# Designing a minibinder against an Allokutzneria DUF5997 family protein

Target, a DUF5997 family protein from Allokutzneria or one domain of it: MKSPKSQTMKPSTAAKKLEVYLEATPAEFQEGVVSREELNALQADPPQWLRDLRRDGPFPRQVLALKLGVSISGLARGGITEALTSDQVEEIKAANPDWLRRERSVQVETLKEAARLKQRKAAQDH

Starting binder, 66 residues: SAFIQFLIDIAYELGDEPFRKALERIKAAEDAGEYTDDDEAELEDLIDEHGDYLKLRIIKWRLANQ

This is the structural model for those sequences.
Amino acid sequence: MKSPKSQTMKPSTAAKKLEVYLEATPAEFQEGVVSREELNALQADPPQWLRDLRRDGPFPRQVLALKLGVSISGLARGGITEALTSDQVEEIKAANPDWLRRERSVQVETLKEAARLKQRKAAQDH
Amino acid sequence: SAFIQFLIDIAYELGDEPFRKALERIKAAEDAGEYTDDDEAELEDLIDEHGDYLKLRIIKWRLANQ
Repeated sequence: MKSPKSQTMKPSTAAKKLEVYLEATPAEFQEGVVSREELNALQADPPQWLRDLRRDGPFPRQVLALKLGVSISGLARGGITEALTSDQVEEIKAANPDWLRRERSVQVETLKEAARLKQRKAAQDH
Repeated sequence: SAFIQFLIDIAYELGDEPFRKALERIKAAEDAGEYTDDDEAELEDLIDEHGDYLKLRIIKWRLANQ
């Protein structure tokens, strides 16, 4: 039984905070609840399985989106429905498919619009 | 929070009832002082699922409410 003093979270929530793909974690990690203390311990001193997942994947969508330079919705539009390993990510980058180029452009335009909004706000404050 | 209410308002604009109902449940938990890490993770997933449009709306809202 986990400590009653700690806020607990689902394994899916903990995996998200650790930036790893839940289904690739050890079975015992997936089978219980995760306390804040356990999460903090994993972050402070990552075991080998956590280091391996962070390095090689398979990666969760949040990490894939960052690695490919696209949004999470852009991954979906590109047909990426599964977690991918580091090797698979590099293969996609090397292939540089039309959807990847398109989605990277969408992300760049989103960032440009955000910068424009911040610039307009700064000008209004003067 | 005013932020989650803003997201609820957008869900009404979109006519997206599953999105709105999930946001209302999360806001109710927040108002009751029962907001958890699981609620935060769900909120982040909901925002990510609604893509670049919502993210720009959030940026504009945050700039206006500084």

The site ran from a basic patch around target Lys16, past Ile72, to a helix bearing Thr110, Ala114 and Leu117. The binder initially met the basic patch with its acidic helix 3, and the target helix with Leu56, Ile59 and Leu63 of helix 4. All structures and binding outcomes here came from computation, not measurement. Each design was made from, and compared with, the best so far, called the working design.

## The start of helix 3

First came Asp38→Val/Glu49→Gln, which was predicted to hurt binding badly. Asp38 had rested against target Met9 and Lys10, hydrogen bonding to the Lys10 backbone and to Thr13, while Glu49 had no regular partner. The variant could not be placed reliably on the target. A valine side chain cannot make those bonds, a plausible cause, though the swaps were not tested separately.

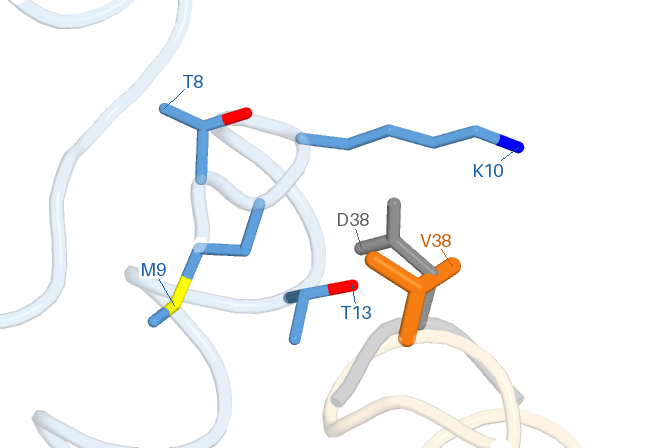
Asp38→Val laid onto the earlier pose near target Met9, Lys10 and Thr13, with the old side chain gray, the new one orange and target residues blue. Here and below, any dashes link polar atoms that lie close in one sampled model; the text counts only contacts that most of the models share.

With Asp37→Tyr/Asp38→Tyr, the binder was expected to bind far less avidly. Asp37 had formed salt bridges with target Lys17 and Arg36, next to the hydrogen bonds of Asp38. No dependable binding arrangement emerged, suggesting that bulky neutral rings were poor substitutes for small acids at this basic patch.

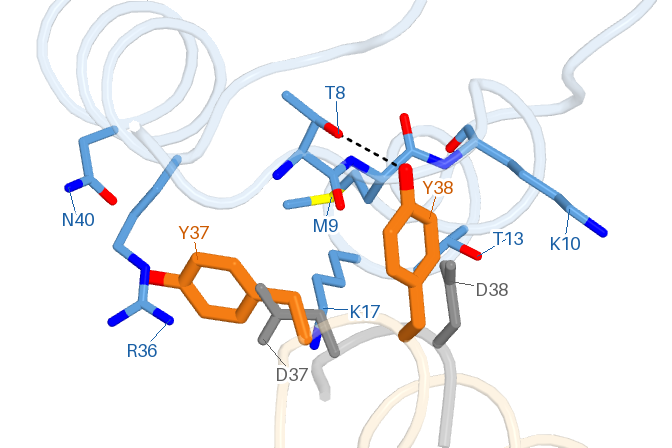
Asp37→Tyr/Asp38→Tyr with target Met9, Lys10, Thr13, Lys17 and Arg36.

## Helix 4 and the end of helix 3

When Glu49→Asp/Ile59→Val was made, predicted recognition of the target improved. Asp49 formed a salt bridge with target Arg61 that the glutamate had not made. Ile59 had lain against target Ala114, whereas Val59 met Leu117, and binder Thr36 also picked up target Ser6. Either the new charge pair or the altered packing may have helped, and both swaps entered the working design.

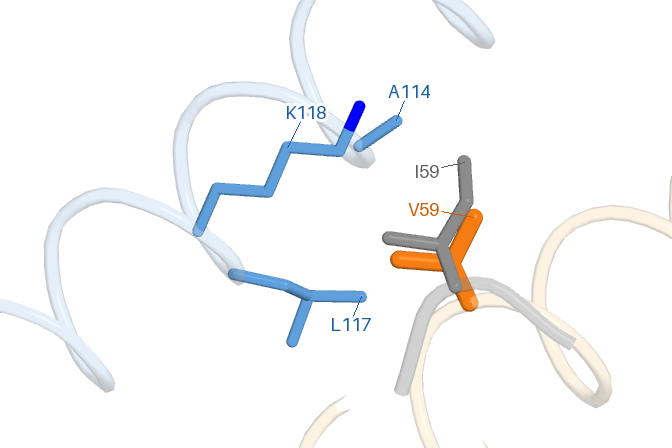
Ile59→Val with target Ala114, Leu117 and Lys118.

Set against that working design, Asp52→Pro/Lys60→Arg was predicted to outperform it. Asp52 had made a hydrogen bond to target Ser71 and a salt bridge to Arg77; proline, which often suits the start of a helix, sat against target Thr110 instead. Lys60 had lacked a stable partner, but Arg60 paired with target Glu113 and lay along Leu117, despite the like charge of nearby Arg116. Binder His50 gained a backbone hydrogen bond to target Ser73, while binder Thr36 and Asp37 lost their Ser6 contact and Lys17 salt bridge, respectively. The gains apparently outweighed the losses, and both swaps were kept.

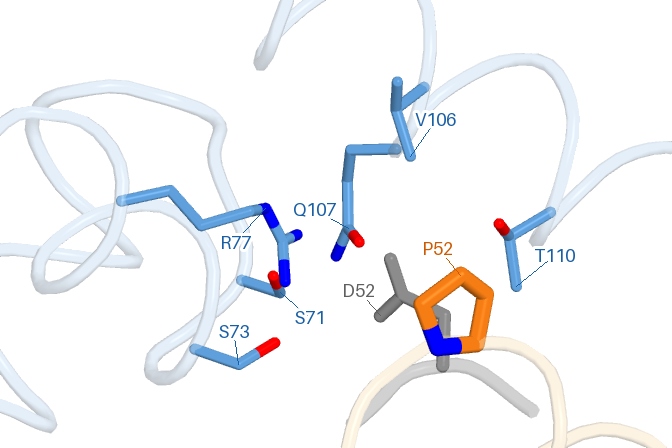
Asp52→Pro with target Ser71, Ser73, Arg77 and Thr110.

Next was Asp49→Glu/Lys55→Leu/Leu63→Glu, which greatly weakened predicted binding. Glu49 retained the bridge to target Arg61, and Leu55 reached target Thr110 where lysine had made no lasting contact. Leu63 had nestled against target Leu117, Lys118 and Lys121. Glu63 kept the lysines and added a backbone hydrogen bond to Lys121, but lost Leu117. Binder Arg60 also let go of target Glu113 and Leu117, so a poorer fit around that leucine was a likely cost.

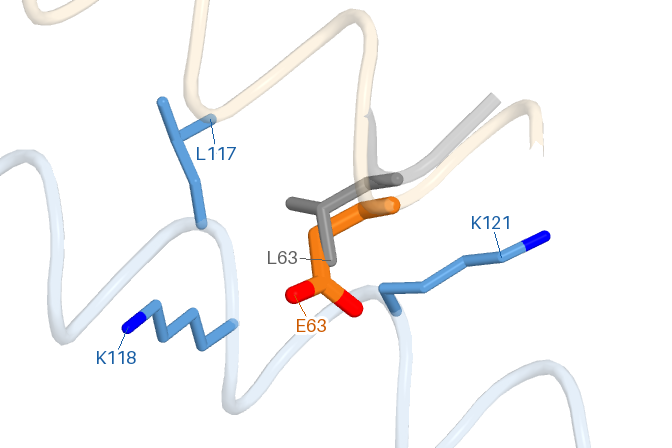
Leu63→Glu with target Leu117, Lys118 and Lys121.

## Along both contact helices

With Asp38→Asn/Leu63→Met, the binder was expected to hold the target much less tightly. Asn38 preserved the aspartate's hydrogen bonds but lost its charge and its contact with target Met9. Met63 touched target Lys118 and Lys121 but no longer Leu117. Binder His50 lost its bond to target Ser73, and new contacts with target Pro4 and Lys5 evidently did not compensate. Either swap could have been responsible.

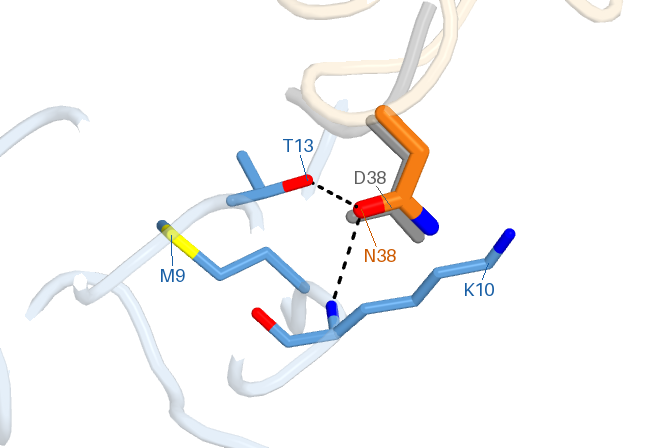
Asp38→Asn with target Met9, Lys10 and Thr13.

Once Leu56→Phe/Leu63→Trp was made, computed recognition deteriorated sharply. Leu56 had covered target Thr110, Glu113 and Ala114, and Phe56 exchanged Ala114 for Glu109. Trp63 kept the leucine's partners, but binder Val59 lost target Leu117 and binder Pro52 moved from target Thr110 to Val106. The large rings may have kept the helices from fitting closely.

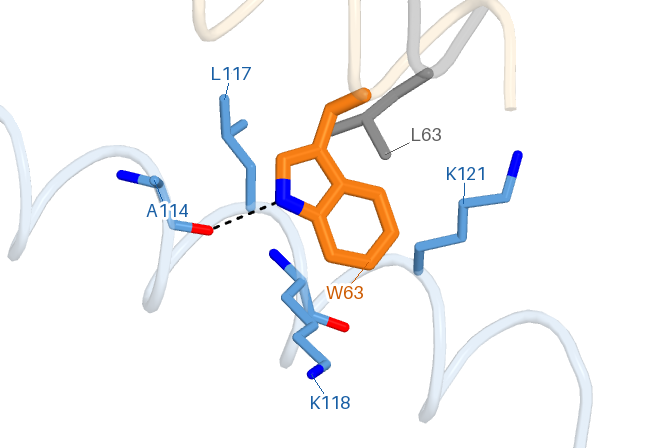
Leu63→Trp with target Ala114, Leu117, Lys118 and Lys121.

Compared with the working design, Gly51→Ser/Leu63→Ala was predicted to underperform. Gly51 had only grazed target Ser73 and Arg77, and serine found no consistent partner. Ala63 retained target Leu117 but not Lys118 or Lys121, while binder Leu56 and Val59 lost target Ala114 and Leu117, respectively. Alanine was probably too short to support the same packing.

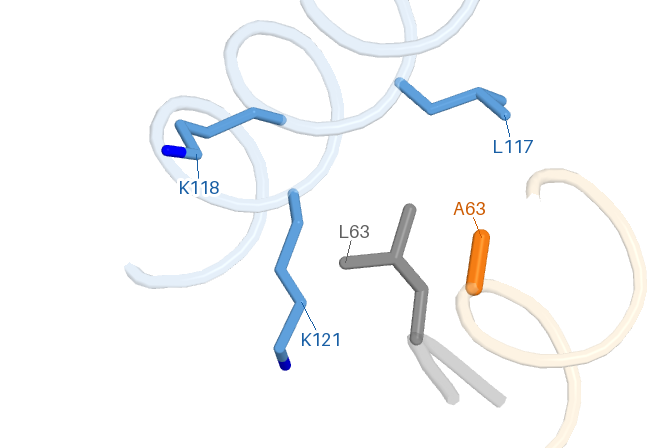
Leu63→Ala with target Leu117, Lys118 and Lys121.

Then came Ala41→Tyr/Leu56→Met, which was computed to harm binding severely. Tyr41 added target Ser12 to the alanine's contacts with Thr13 and Lys16, and Met56 kept the leucine's partners. However, the binder shifted, and its Glu44, Pro52 and Val59 all lost packing contacts. Making room for a ring where only a methyl group had sat may have displaced it.

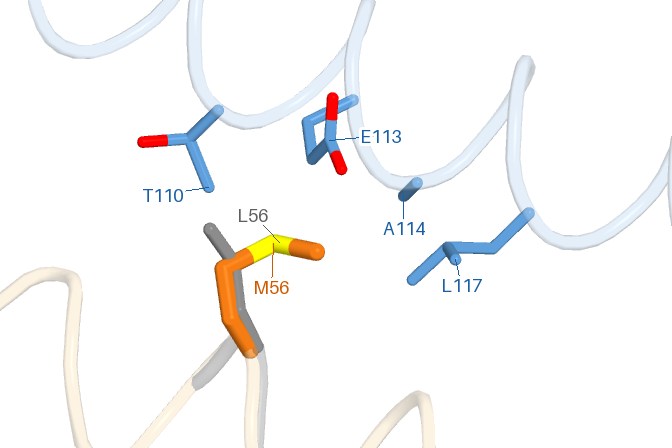
Leu56→Met with target Thr110, Glu113, Ala114 and Leu117.

With Pro52→Lys/Val59→Gln, modelled affinity fell steeply. Lys52 only brushed target Thr110, on which proline had rested, and Gln59 kept target Ala114 but lost the valine's contact with Leu117. The binder again moved, breaking its Arg60 bridge to target Glu113. Long, flexible polar side chains seemed ill suited to these compact nonpolar contacts.

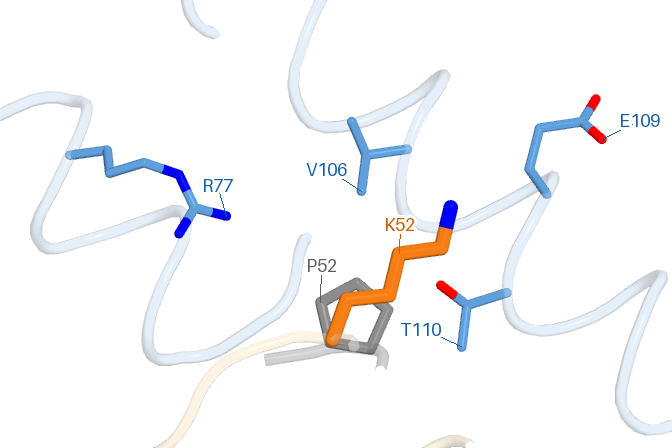
Pro52→Lys with target Arg77, Val106, Glu109 and Thr110.

## Around the junction of helices 3 and 4

When Asp48→Phe/Gly51→Asn/Leu63→Trp was introduced, predicted recognition became far poorer. Asp48 had leaned on target Ile72, Gly51 had skimmed Ser73 and Arg77, and Leu63 had covered the Leu117 patch. The variant had no trustworthy placement, so its contacts could not show which of the larger side chains was responsible.

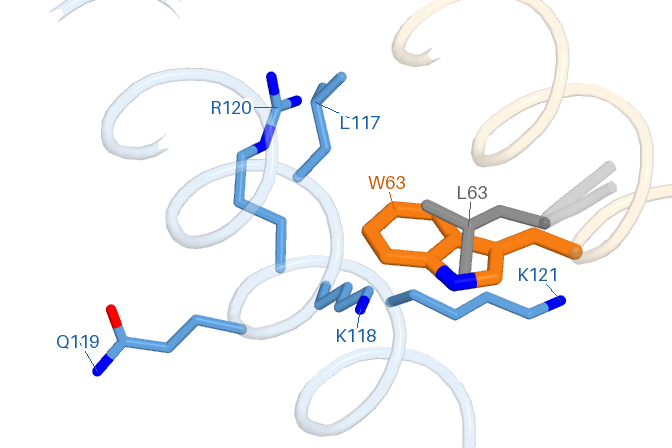
Leu63→Trp with target Leu117, Lys118, Arg120 and Lys121.

Against the working design, Glu44→Pro/Asp48→Arg was predicted to fall far short. The two acids had touched target Lys16 and Ile72, respectively, and no convincing complex emerged after the swaps. Proline within helix 3 could have distorted it, and arginine put positive charge on a face directed at a basic surface.

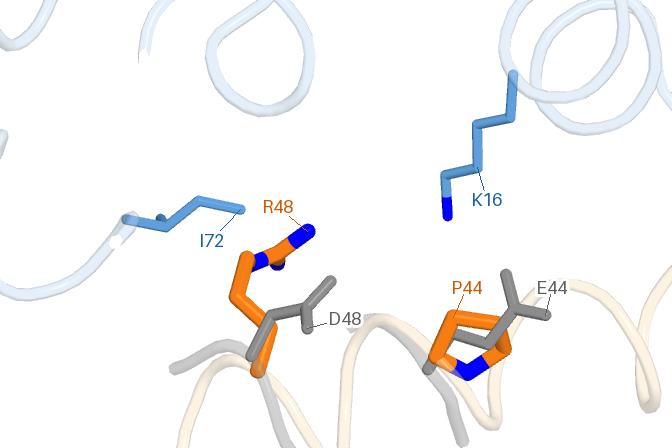
Glu44→Pro/Asp48→Arg with target Lys16 and Ile72.

The next design, Asp48→Tyr/Gly51→Pro/Lys55→Thr, was expected to impair binding greatly. Tyr48 still met target Ile72, Pro51 still grazed Ser73, and Thr55 gained target Thr110. These contacts did not explain the drop. Lost negative charge or strain from proline in a glycine turn may have contributed.

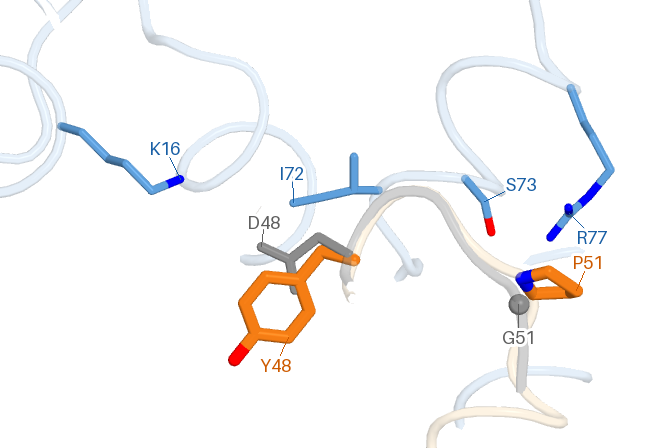
Asp48→Tyr/Gly51→Pro with target Lys16, Ile72, Ser73 and Arg77.

With His50→Arg/Lys55→Phe/Arg62→Asn, the binder was predicted to bind more avidly. Where Lys55 had been unengaged, Phe55 spread across target Thr110, Leu111 and Ala114. Arg50 lost the histidine's backbone bond to target Ser73, and position 62 had no regular partner before or after. The ring's added nonpolar packing was the likeliest explanation, although no design isolated it. All three swaps joined the working design.

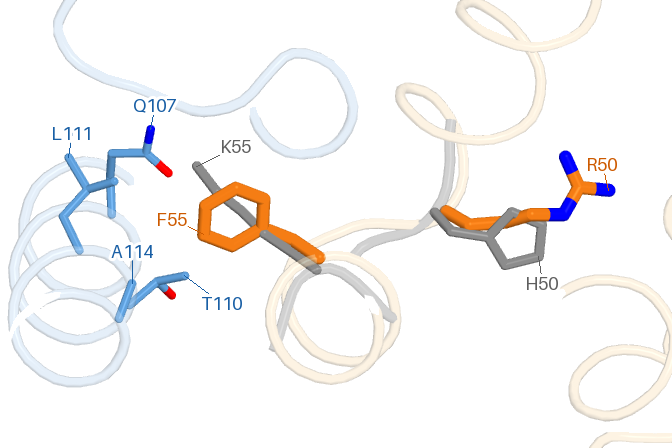
His50→Arg/Lys55→Phe with target Gln107, Thr110, Leu111 and Ala114.

## Helices 1 and 2 and the interface margins

Asp9→Asn/Glu30→Asp came next and left predicted binding about the same. Neither position, in binder helices 1 and 2, engaged the target before or after. Binder Asp37 regained its bridge to target Lys17 without evident benefit, and the swaps were not kept.

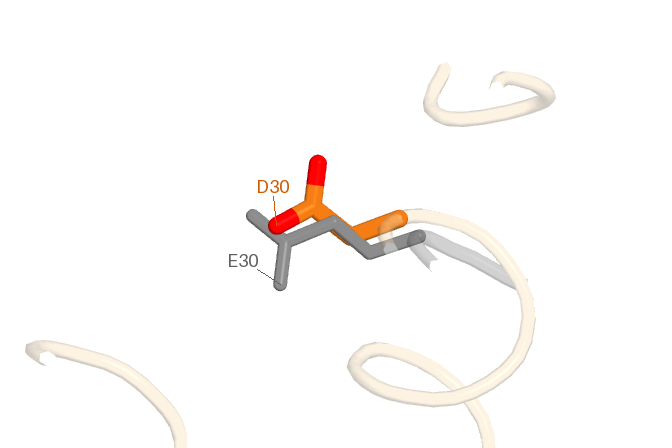
Glu30→Asp, with no target residue close enough to draw.

After Tyr53→Gly/Ala64→Glu, computed recognition continued essentially unaltered. Both positions lay in helix 4, but neither the old nor the new residues held a target contact. Binder Arg60 lost its bridge to target Glu113, suggesting that this pair was dispensable here. The working design stayed as it was.

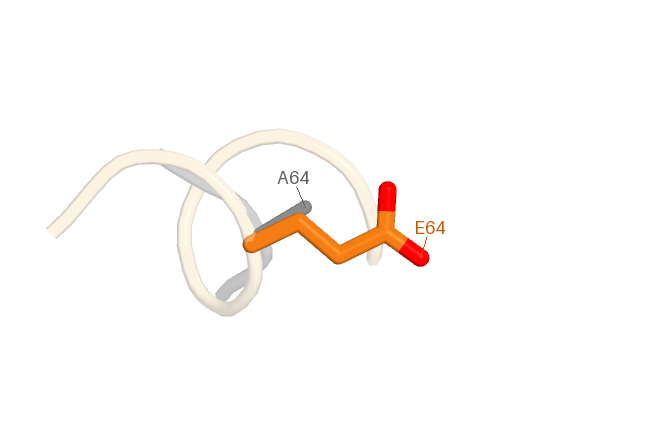
Ala64→Glu, with no target residue within drawing range.

Set beside the working design, Asp9→Asn/Asp31→Gln/Tyr35→Phe was predicted to roughly match it. None of these positions touched the target consistently in either form, probably why removing two charges and a hydroxyl mattered little. The swaps were not carried forward.

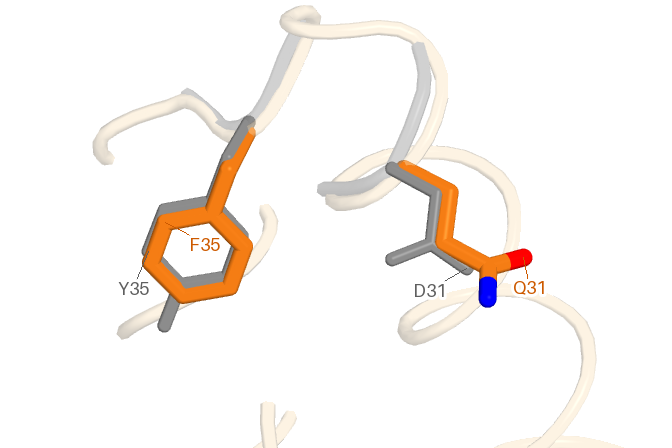
Asp31→Gln/Tyr35→Phe, with no target residue near enough to show.

As for Leu14→Arg/Lys27→Leu/Asp39→His, it made no clear difference to modelled binding. None of the three positions had a lasting target partner before or after, even position 39 beside binder Asp38. An acid in helix 3 thus seemed to matter chiefly when it faced the target. These swaps were also set aside.

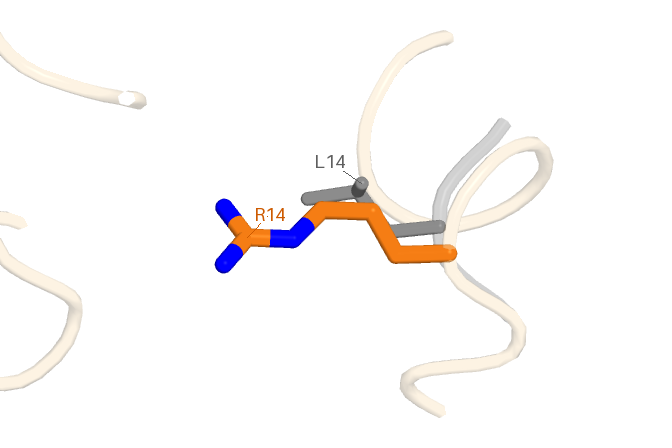
Leu14→Arg, with no target residue close enough to appear.

## The whole interface

The best design carried Glu49→Asp/His50→Arg/Asp52→Pro/Lys55→Phe/Ile59→Val/Lys60→Arg/Arg62→Asn. It was predicted to bind far better than the starting binder, with a confidently modelled interface.

Final binder: SAFIQFLIDIAYELGDEPFRKALERIKAAEDAGEYTDDDEAELEDLIDDRGPYLFLRIVRWNLANQ

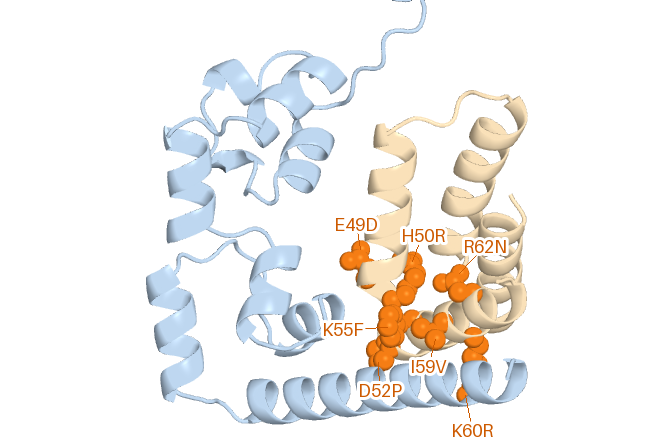
The final complex, with the target pale blue, the binder pale orange and side chains that differ from the start as orange spheres.

On binder helix 3, the predictions favored an acidic face: Asp37 toward target Arg36, Asp38 bonded to the Lys10 backbone and Thr13, and Glu44, Asp45 and Asp49 toward target Lys16 and Arg61. They also favored keeping binder Ala41 small, Asp48 against target Ile72, and Gly51 in the turn.

On helix 4, they favored a nonpolar stripe of Pro52, Phe55, Leu56, Val59 and Leu63 along the target helix from Thr110 to Lys121, flanked by binder Arg60. An aromatic ring suited position 55, whereas every design that replaced Leu56 or Leu63 was predicted to bind less well.

The predictions argued against removing the target-facing acids of helix 3, putting proline within it or in the following turn, adding rings at binder positions 37, 38, 41, 48, 56 or 63, and loosening the packing around target Leu117. Because the swaps always came in groups, each single-position preference remained an inference.